A nanobody against an Oceanospirillales thioredoxin domain-containing protein

A largely helical surface that mixes charged and aromatic side chains posed a familiar problem: a binder had to displace water from the nonpolar parts without stranding the charges beside them. The surface belonged to a thioredoxin domain-containing protein from Oceanospirillales, and the binder was a nanobody. All structures and binding effects described here were computed, and none was measured.

Target sequence: MKKMMAAAALLLAMPLTVFGYSFSEGKNYTQLPETFQKSEKPTLTEVYSVYCDHCYKWEQKGMIQSIQNEMIKKKVDFEQAHIAFVANYGDKISKALLAAGKTGEKKAVKDTLFSALHEDKIGDWKSDDQFFATLAKAGLTREEFQKGVSSKDIQKKFKLWEAYEKAVTSTPSFVVNGKYVIKTESLESFEQFYALIDYLLVRP

Starting nanobody: EVQLQASGGGLVQAGGSLRLSCAASRSINHDTLTGWYRQAPGKQRELVASILSTDNTNYPDSVKGRFAISRDNAENTVYLQMNSLKPEDTAVYYCNTFDAKNRDFWGQGTQVTVSS

Computed backbone of the complex, before any changes:
Amino acid sequence: MKKMMAAAALLLAMPLTVFGYSFSEGKNYTQLPETFQKSEKPTLTEVYSVYCDHCYKWEQKGMIQSIQNEMIKKKVDFEQAHIAFVANYGDKISKALLAAGKTGEKKAVKDTLFSALHEDKIGDWKSDDQFFATLAKAGLTREEFQKGVSSKDIQKKFKLWEAYEKAVTSTPSFVVNGKYVIKTESLESFEQFYALIDYLLVRP
Amino acid sequence: EVQLQASGGGLVQAGGSLRLSCAASRSINHDTLTGWYRQAPGKQRELVASILSTDNTNYPDSVKGRFAISRDNAENTVYLQMNSLKPEDTAVYYCNTFDAKNRDFWGQGTQVTVSS
């Protein structure tokens, strides 16, 4: 048992080449602060904002859906964590997305908010009534929003998303197992992106 | 740099089929997300299909089950098979490659017109 664990630890500690790529900390990825808990299951998290132009572009190209489909094939949970920035409705948007996750409206709410901010240019809602009218177009009622935000599990997730906001330096960011942050700017191709995910998934 | 040539558009009756081709000036099979987009007059351009180097495909609900994207790496060509066409599918269709450096390369459009 100890010899097998030592051999396994040695194998996990050795740099692994995936598809001919070599990855190193600082260059291709970094670690989140130790205050973050490592995920219990293989997980990829996109940290994004509906205010972010690059995030909108990745959504519009279908890249996020392609990532989700790839994670299904790998049996890796795919999550999206919204960060508010310093925007008037940023926190309410995060809470709306969490509430919509419980009602099954998350994609519709996300798409509607991206469209409102980047296509319709109405990101400065003049009142809560106007904001909730936008959510209603996506099928999320004010009542569902209020019920969601009073939920303890949503409050806990919202705090996690606030912690991501403080920990990442850019959006979109990709976090593997709640521990490793991919430096997307270091990538030469989407093949390399997926190879790095595979590399980080097995890293202790 | 990649140059893309989209072709295969035309006039077709509702319920019919068309196959669009997007020929690339160089290999696009390892580095890019390739997609088909459409734009009707006065509307925003929208994604209708995409394919990644791993043959992972994506479709919006409006075309899922009717449209199929595929590629031929030997010909550096991506295809869009459009079946069960509806008048609301009428648009200019564009192909695009998108790489990990956030760069876009667009082809010229090809008109698809679906008559009722």
């Amino acid at each position: 048992m100890k010899k097998m664990m030592a051999a396994a630890a040695l194998l996990l500690a050795m740099p692994l080449t995936v598809f001919g790529y070599s990855f190193s900390e600082g260059k291709n990825y970094t670690q989140l602060p130790e205050t973050f808990q490592k995920s219990e299951k293989p997980t990829l998290t996109e940290v994004y904002s509906v205010y972010c132009d690059h995030c909108y572009k990745w959504e519009q190209k279908g890249m996020i859906q392609s990532i989700q489909n790839e994670m299904i094939k790998k049996k890796v949970d795919f999550e999206q964590a919204h960060i508010a920035f310093v925007a008037n409705y940023g926190d309410k948007i995060s809470k709306a997305l969490l509430a919509a996750g419980k009602t099954g409206e998350k994609k519709a709410v996300k798409d509607t908010l991206f469209s409102a901010l980047h296509e319709d240019k109405i990101g400065d809602w003049k009142s809560d009534d106007q904001f909730f009218a936008t959510l209603a177009k996506a099928g999320l009622t004010r009542e569902e929003f209020q019920k969601g935000v009073s939920s303890k599990d949503i409050q806990k997730k919202f705090k996690l998303w606030e912690a991501y906001e403080k920990a990442v330096t850019s959006t979109p960011s990709f976090v593997v197992n709640g521990k490793y942050v991919i430096k997307t700017e270091s990538l030469e191709s989407f093949e390399q992106f997926y190879a790095l995910i595979d590399y980080l998934l097995v890293r202790p | 740099e990649v140059q893309l040539q989209a072709s295969g558009g035309g006039l077709v009756q509702a319920g019919g089929s068309l196959r669009l081709s997007c020929a690339a000036s160089r290999s696009i099979n390892h580095d890019t997300l390739t997609g088909w987009y459409r734009q009707a007059p006065g509307k925003q351009r929208e994604l209708v299909a995409s394919i990644l180097s791993t043959d992972n495909t994506n479709y919006p609900d409006s075309v899922k089950g009717r449209f199929a994207i595929s590629r031929d790496n030997a010909e550096n060509t991506v295809y869009l098979q459009m079946n069960s066409l509806k008048p609301e599918d009428t648009a200019v269709y564009y192909c695009n490659t998108f790489d990990a450096k956030n760069r876009d390369f667009w082809g010229q459009g090809t008109q698809v017109t679906v008559s009722s």

Numbering ran sequentially along each chain, without an antibody scheme. Each mutant was made from the best design so far, the incumbent, and compared with it. All changes were in the binder.

The starting design had no reliably modelled position on the target, so no contacts could be assigned to its residues. The first mutant carried D104P, in CDR3. Its predicted effect was to reduce binding. The placement remained uncertain, leaving no structural explanation.

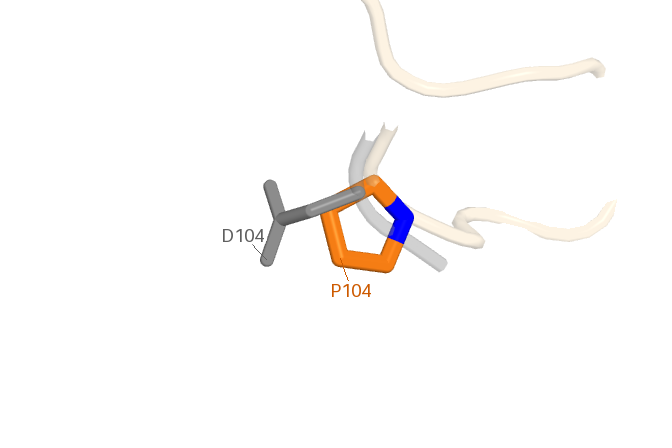
D104P, with the old binder laid onto the new pose and no target residue near enough to draw; close-ups show old side chains gray, new ones orange and target residues blue. Only one of the repeated predictions is pictured each time, with dashes for its possible hydrogen bonds; the text goes by what most predictions agree on, which may be fewer bonds.

Next came L52I+N58R, in CDR2, again with no known contacts to lose. Predicted affinity was lowered. The branched isomer and added positive charge still gave no dependable pose.

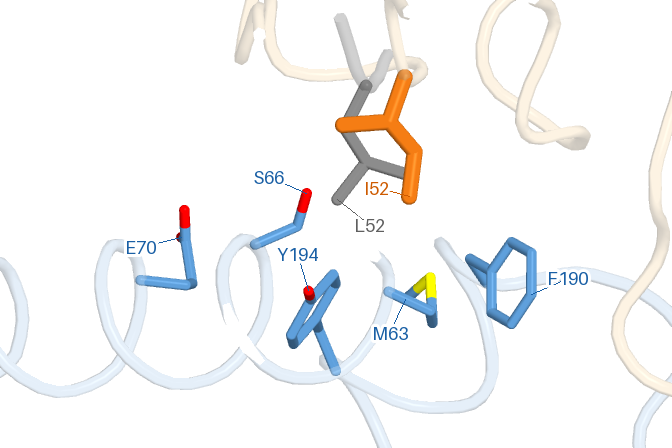
L52I near target M63, S66, E70, F190 and Y194.

N56Y+N102K replaced an asparagine in each of CDR2 and CDR3, neither with an established partner. Computationally, this mutant bound less favorably than the incumbent, and it too found no settled position.

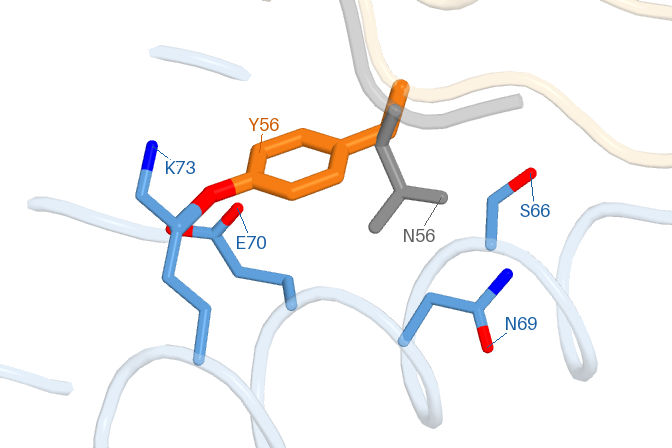
N56Y near target S66, N69, E70 and K73.

F98S+K101L removed a ring and a charge from the still unplaced CDR3. It probably left the binder holding the target less tightly. With the complex unresolved, no cause could be identified.

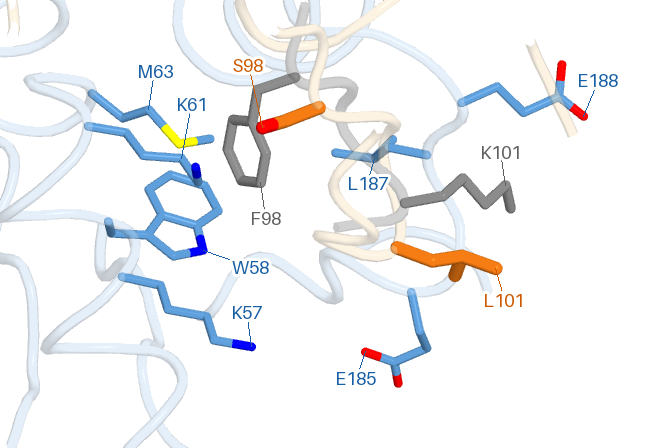
F98S+K101L near target K57, W58, K61, M63, E185, L187 and E188.

L33F+A100I enlarged nonpolar side chains in CDR1 and CDR3, whose contacts were likewise unknown. The pair was predicted to be greatly beneficial, and the mutant became the incumbent. A definite pose appeared, with binder F33 against target K61 and binder I100 among target W58, L187, E188, S189, F190 and F193. Isoleucine plausibly filled a hydrophobic patch that alanine was too small to cover, although this mutant alone could not separate the two changes.

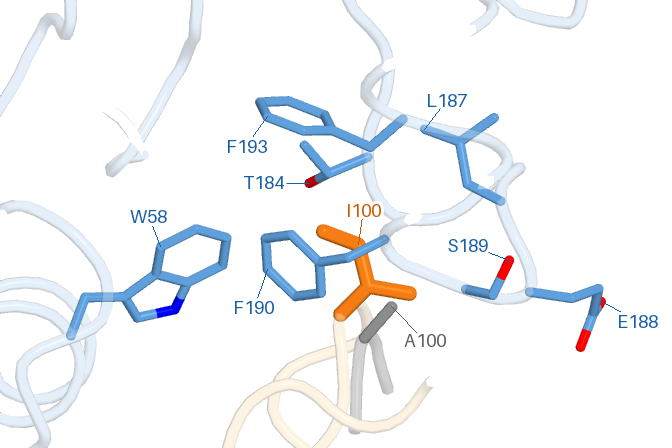
A100I near target W58, L187, E188, S189, F190 and F193.

In T54R+N102G, the old threonine had grazed target S66 and E70, while the asparagine had lain against target H54 and hydrogen-bonded to it and W58. The modelled complex suggested looser binding. The pose shifted, binder R54 found no steady partner, and G102 offered only a backbone hydrogen bond to target K57. Losing the asparagine's bonds was a plausible cause, though not an isolated one.

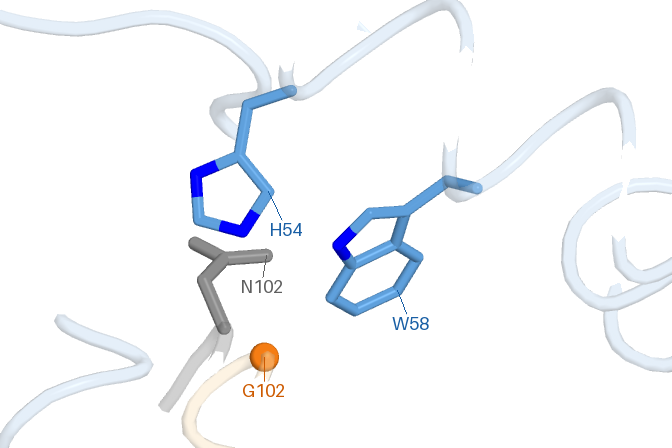
N102G near target H54 and W58.

D104N neutralized an aspartate that had formed a salt bridge with target K57. The predicted effect was a large loss of binding, and the pose became unreliable again. Because the amide was nearly the same size as the acid, the charge itself seemed to help hold this pose.

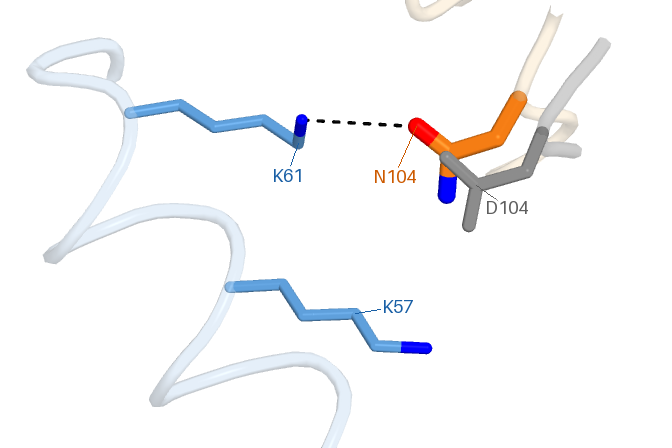
D104N near target K57 and K61.

K101R exchanged a lysine that had rested on target E185 and paired with E188. Predicted affinity fell. Arginine kept the salt bridge and hydrogen-bonded to the backbone of target L187, and binder N96 gained a bond to target K61. The contact with E185 disappeared, as did that between binder I100 and target S189. The bulkier group may have disturbed the loop, but the contacts gave no clear explanation.

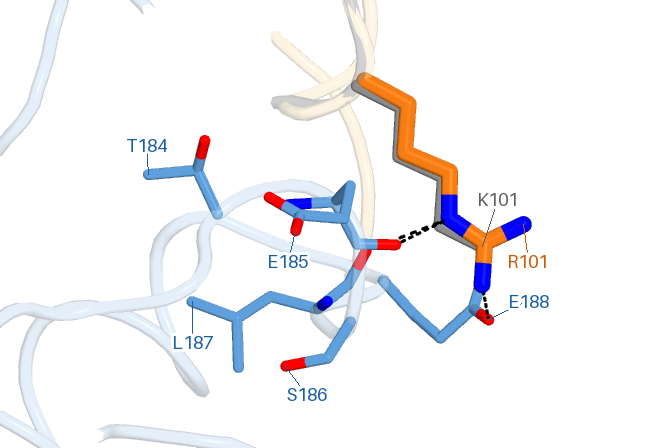
K101R near target E185, L187 and E188.

L52D put an acid in place of a leucine that had only brushed target K61, G62 and S66. Computationally, the mutant bound comparably to the incumbent, and it was not kept. Aspartate hydrogen-bonded to target S66 and Y194, while binder T32 lost contact with target M63 and F190. The new bonds may merely have repaid lost packing and the cost of desolvating a charge.

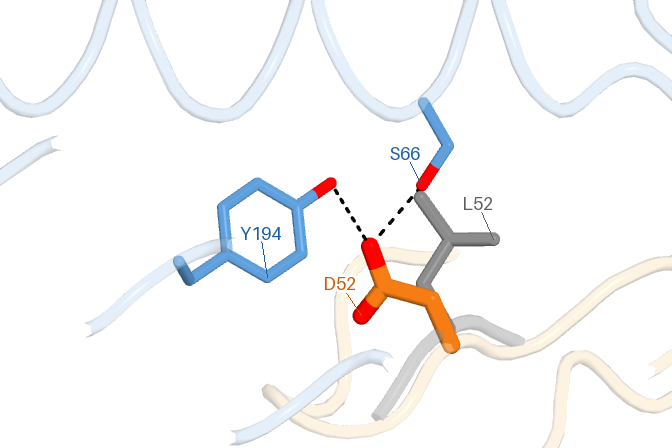
L52D near target S66 and Y194, with the old binder laid onto the new pose.

F98V+D99G shrank a phenylalanine lying against target K57, W58, K61 and M63, and an aspartate with no steady partner. This probably left the binder far less tightly bound, and no dependable pose survived. Loss of the broad aromatic contact was the likelier cause, although glycine could also have made the loop too flexible.

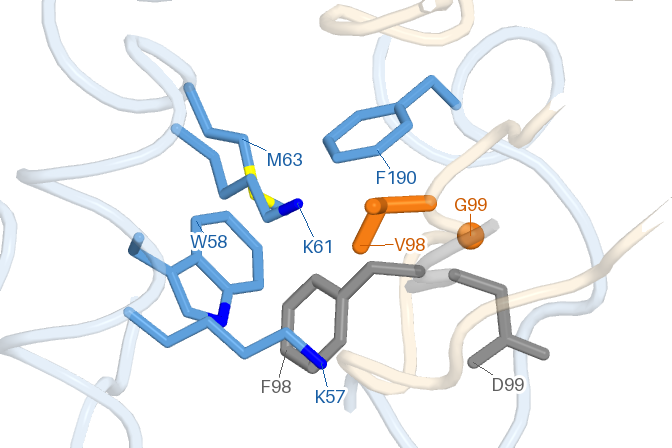
F98V+D99G near target K57, W58, K61, M63 and F190.

F33L restored the original leucine where phenylalanine had leaned on target K61. It was predicted to benefit binding and was carried forward. The pose shifted, and leucine touched both K61 and M63 of the target, perhaps because it fitted more easily than a rigid ring. The new incumbent differed from the start only by A100I, so that change alone accounted for the earlier gain.

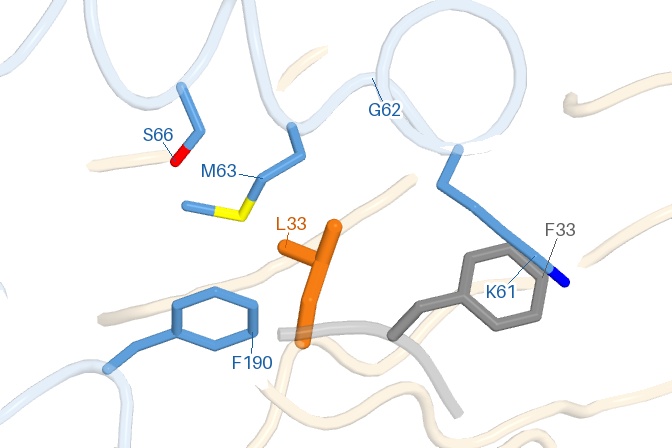
F33L near target K61, G62, M63, S66 and F190.

L52D+T54R combined two changes tried before. By now the leucine lay against target F190 and Y194, and the threonine had no steady partner. The modelled complex suggested tighter binding, and both changes were kept. Binder D52 touched target S66 and hydrogen-bonded to Y194. Binder R54 lay along Y194, formed salt bridges with target E70, E191 and D198, and made a backbone hydrogen bond to K73, though it also approached the like charge of K74. Binder S53 gained a bond to target E191.

Arginine's reach into this acidic cluster offered a likely reason. Yet L52D had been neutral alone and T54R had failed alongside N102G, both with F33 present, so the gain could be credited only to the pair in this setting.

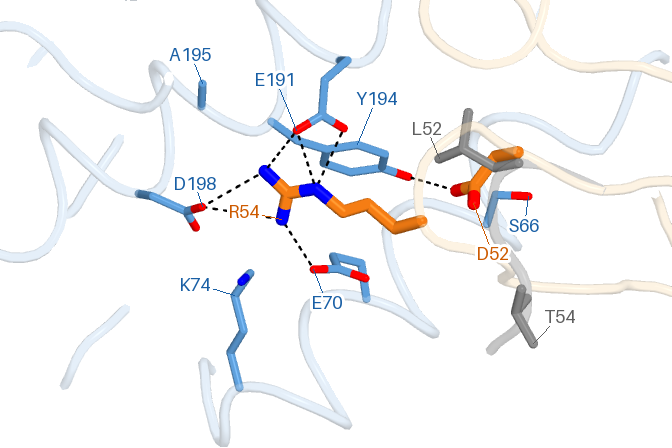
L52D+T54R near target S66, E70, K74, E191, Y194 and D198, with the old binder laid onto the new pose.

H30K+I100V altered a histidine that had touched target E191 and bonded to it backbone to backbone, together with the isoleucine in the hydrophobic patch. The pair did essentially nothing to predicted binding and was set aside. Lysine preserved the histidine's contacts, as expected for a main-chain bond, and valine retained the patch except for target F193. A slightly smaller branched residue thus seemed tolerable, unless the two changes offset each other.

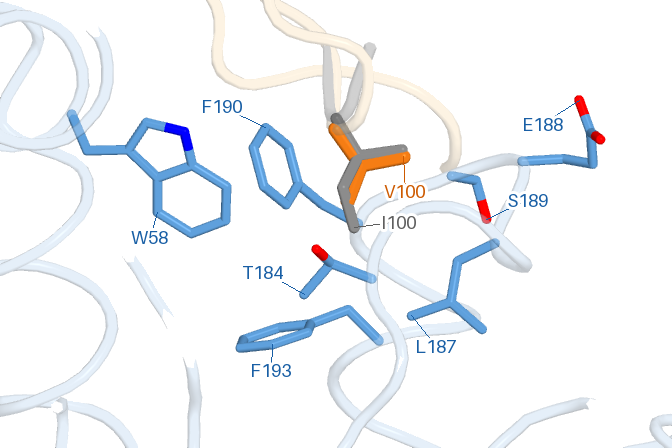
I100V near target W58, L187, E188, S189, F190 and F193.

R54N+D104W removed the arginine in the acidic cluster and the aspartate that now bridged target K57 and K61. Predicted affinity dropped sharply. Binder N54 still touched target E70, K73 and Y194, and W104 rested on K57, but neither could form a salt bridge. The lost charge pairing probably explained the fall, in agreement with D104N, though each change's share was unknown.

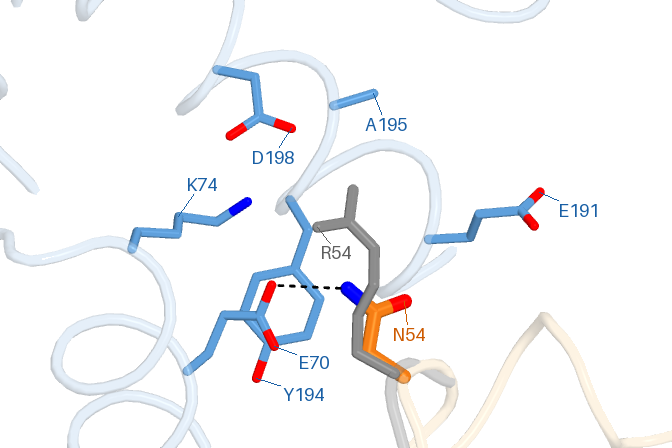
R54N near target E70, K74, E191, Y194 and D198.

D99Y replaced an aspartate that had only skimmed target F190. Computationally, the mutant bound about as well as the incumbent, which stayed. Tyrosine also just skimmed F190, suggesting that this side chain contributed little to the interface.

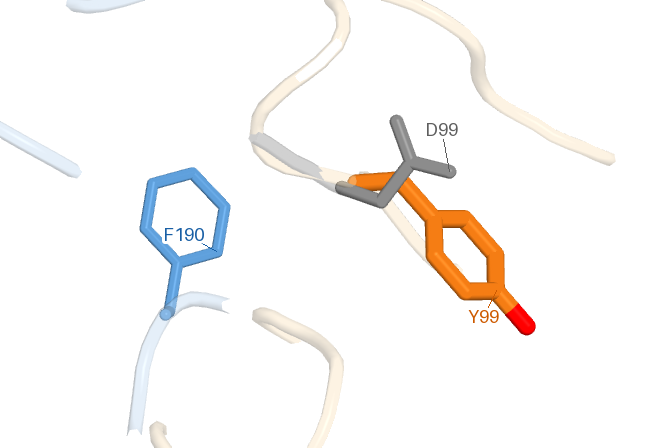
D99Y near target F190.

S53R lengthened a serine that had touched and hydrogen-bonded to target E191. It probably weakened binding. Arginine touched the glutamate without a hydrogen bond or salt bridge, and binder H30 lost its backbone bond to the same residue. The position appeared too cramped to make use of the opposite charge.

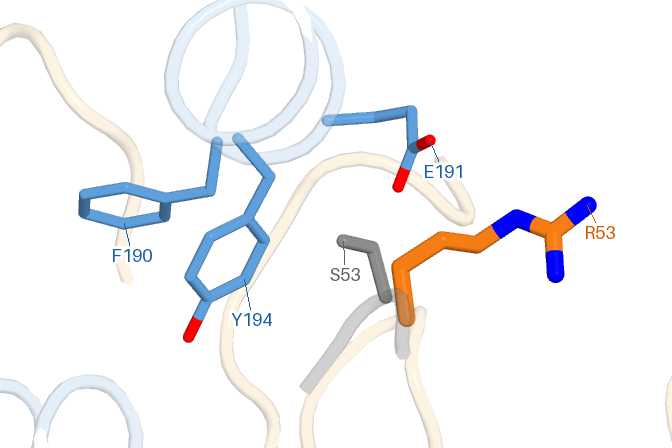
S53R near target F190, E191 and Y194.

The best design overall carried L52D+T54R+A100I and was predicted to bind far better than the start, with a confidently modelled interface.

Final nanobody: EVQLQASGGGLVQAGGSLRLSCAASRSINHDTLTGWYRQAPGKQRELVASIDSRDNTNYPDSVKGRFAISRDNAENTVYLQMNSLKPEDTAVYYCNTFDIKNRDFWGQGTQVTVSS

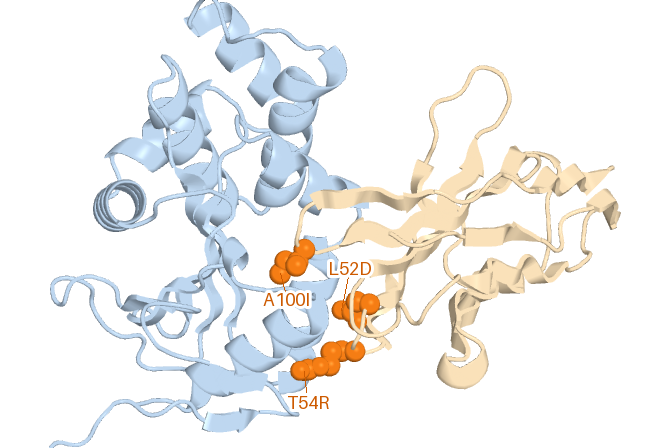
The final complex, target pale blue and binder pale orange, with side chains that differ from the start as orange spheres.

For this target, the predictions favored a hydrophobic core flanked by matched charges. A branched nonpolar residue at binder position 100 covered the patch around target W58, L187 and F190, with binder F98 lying against W58 and K61, and leucine preferred to phenylalanine at 33. On one flank, an acid at binder position 104 met target K57 and K61. On the other, binder R54, accompanied by D52 bonding to target Y194, met E70, E191 and D198. Small polar binder residues supplied hydrogen bonds, S53 to target E191 and N102 to target H54 and W58.

The predictions disfavored neutralizing binder D104 and placing arginine at 53 or 101. Less certainly, since these changes came in pairs, they disfavored shrinking F98, N102 or R54. Binder positions 30 and 99 appeared more permissive.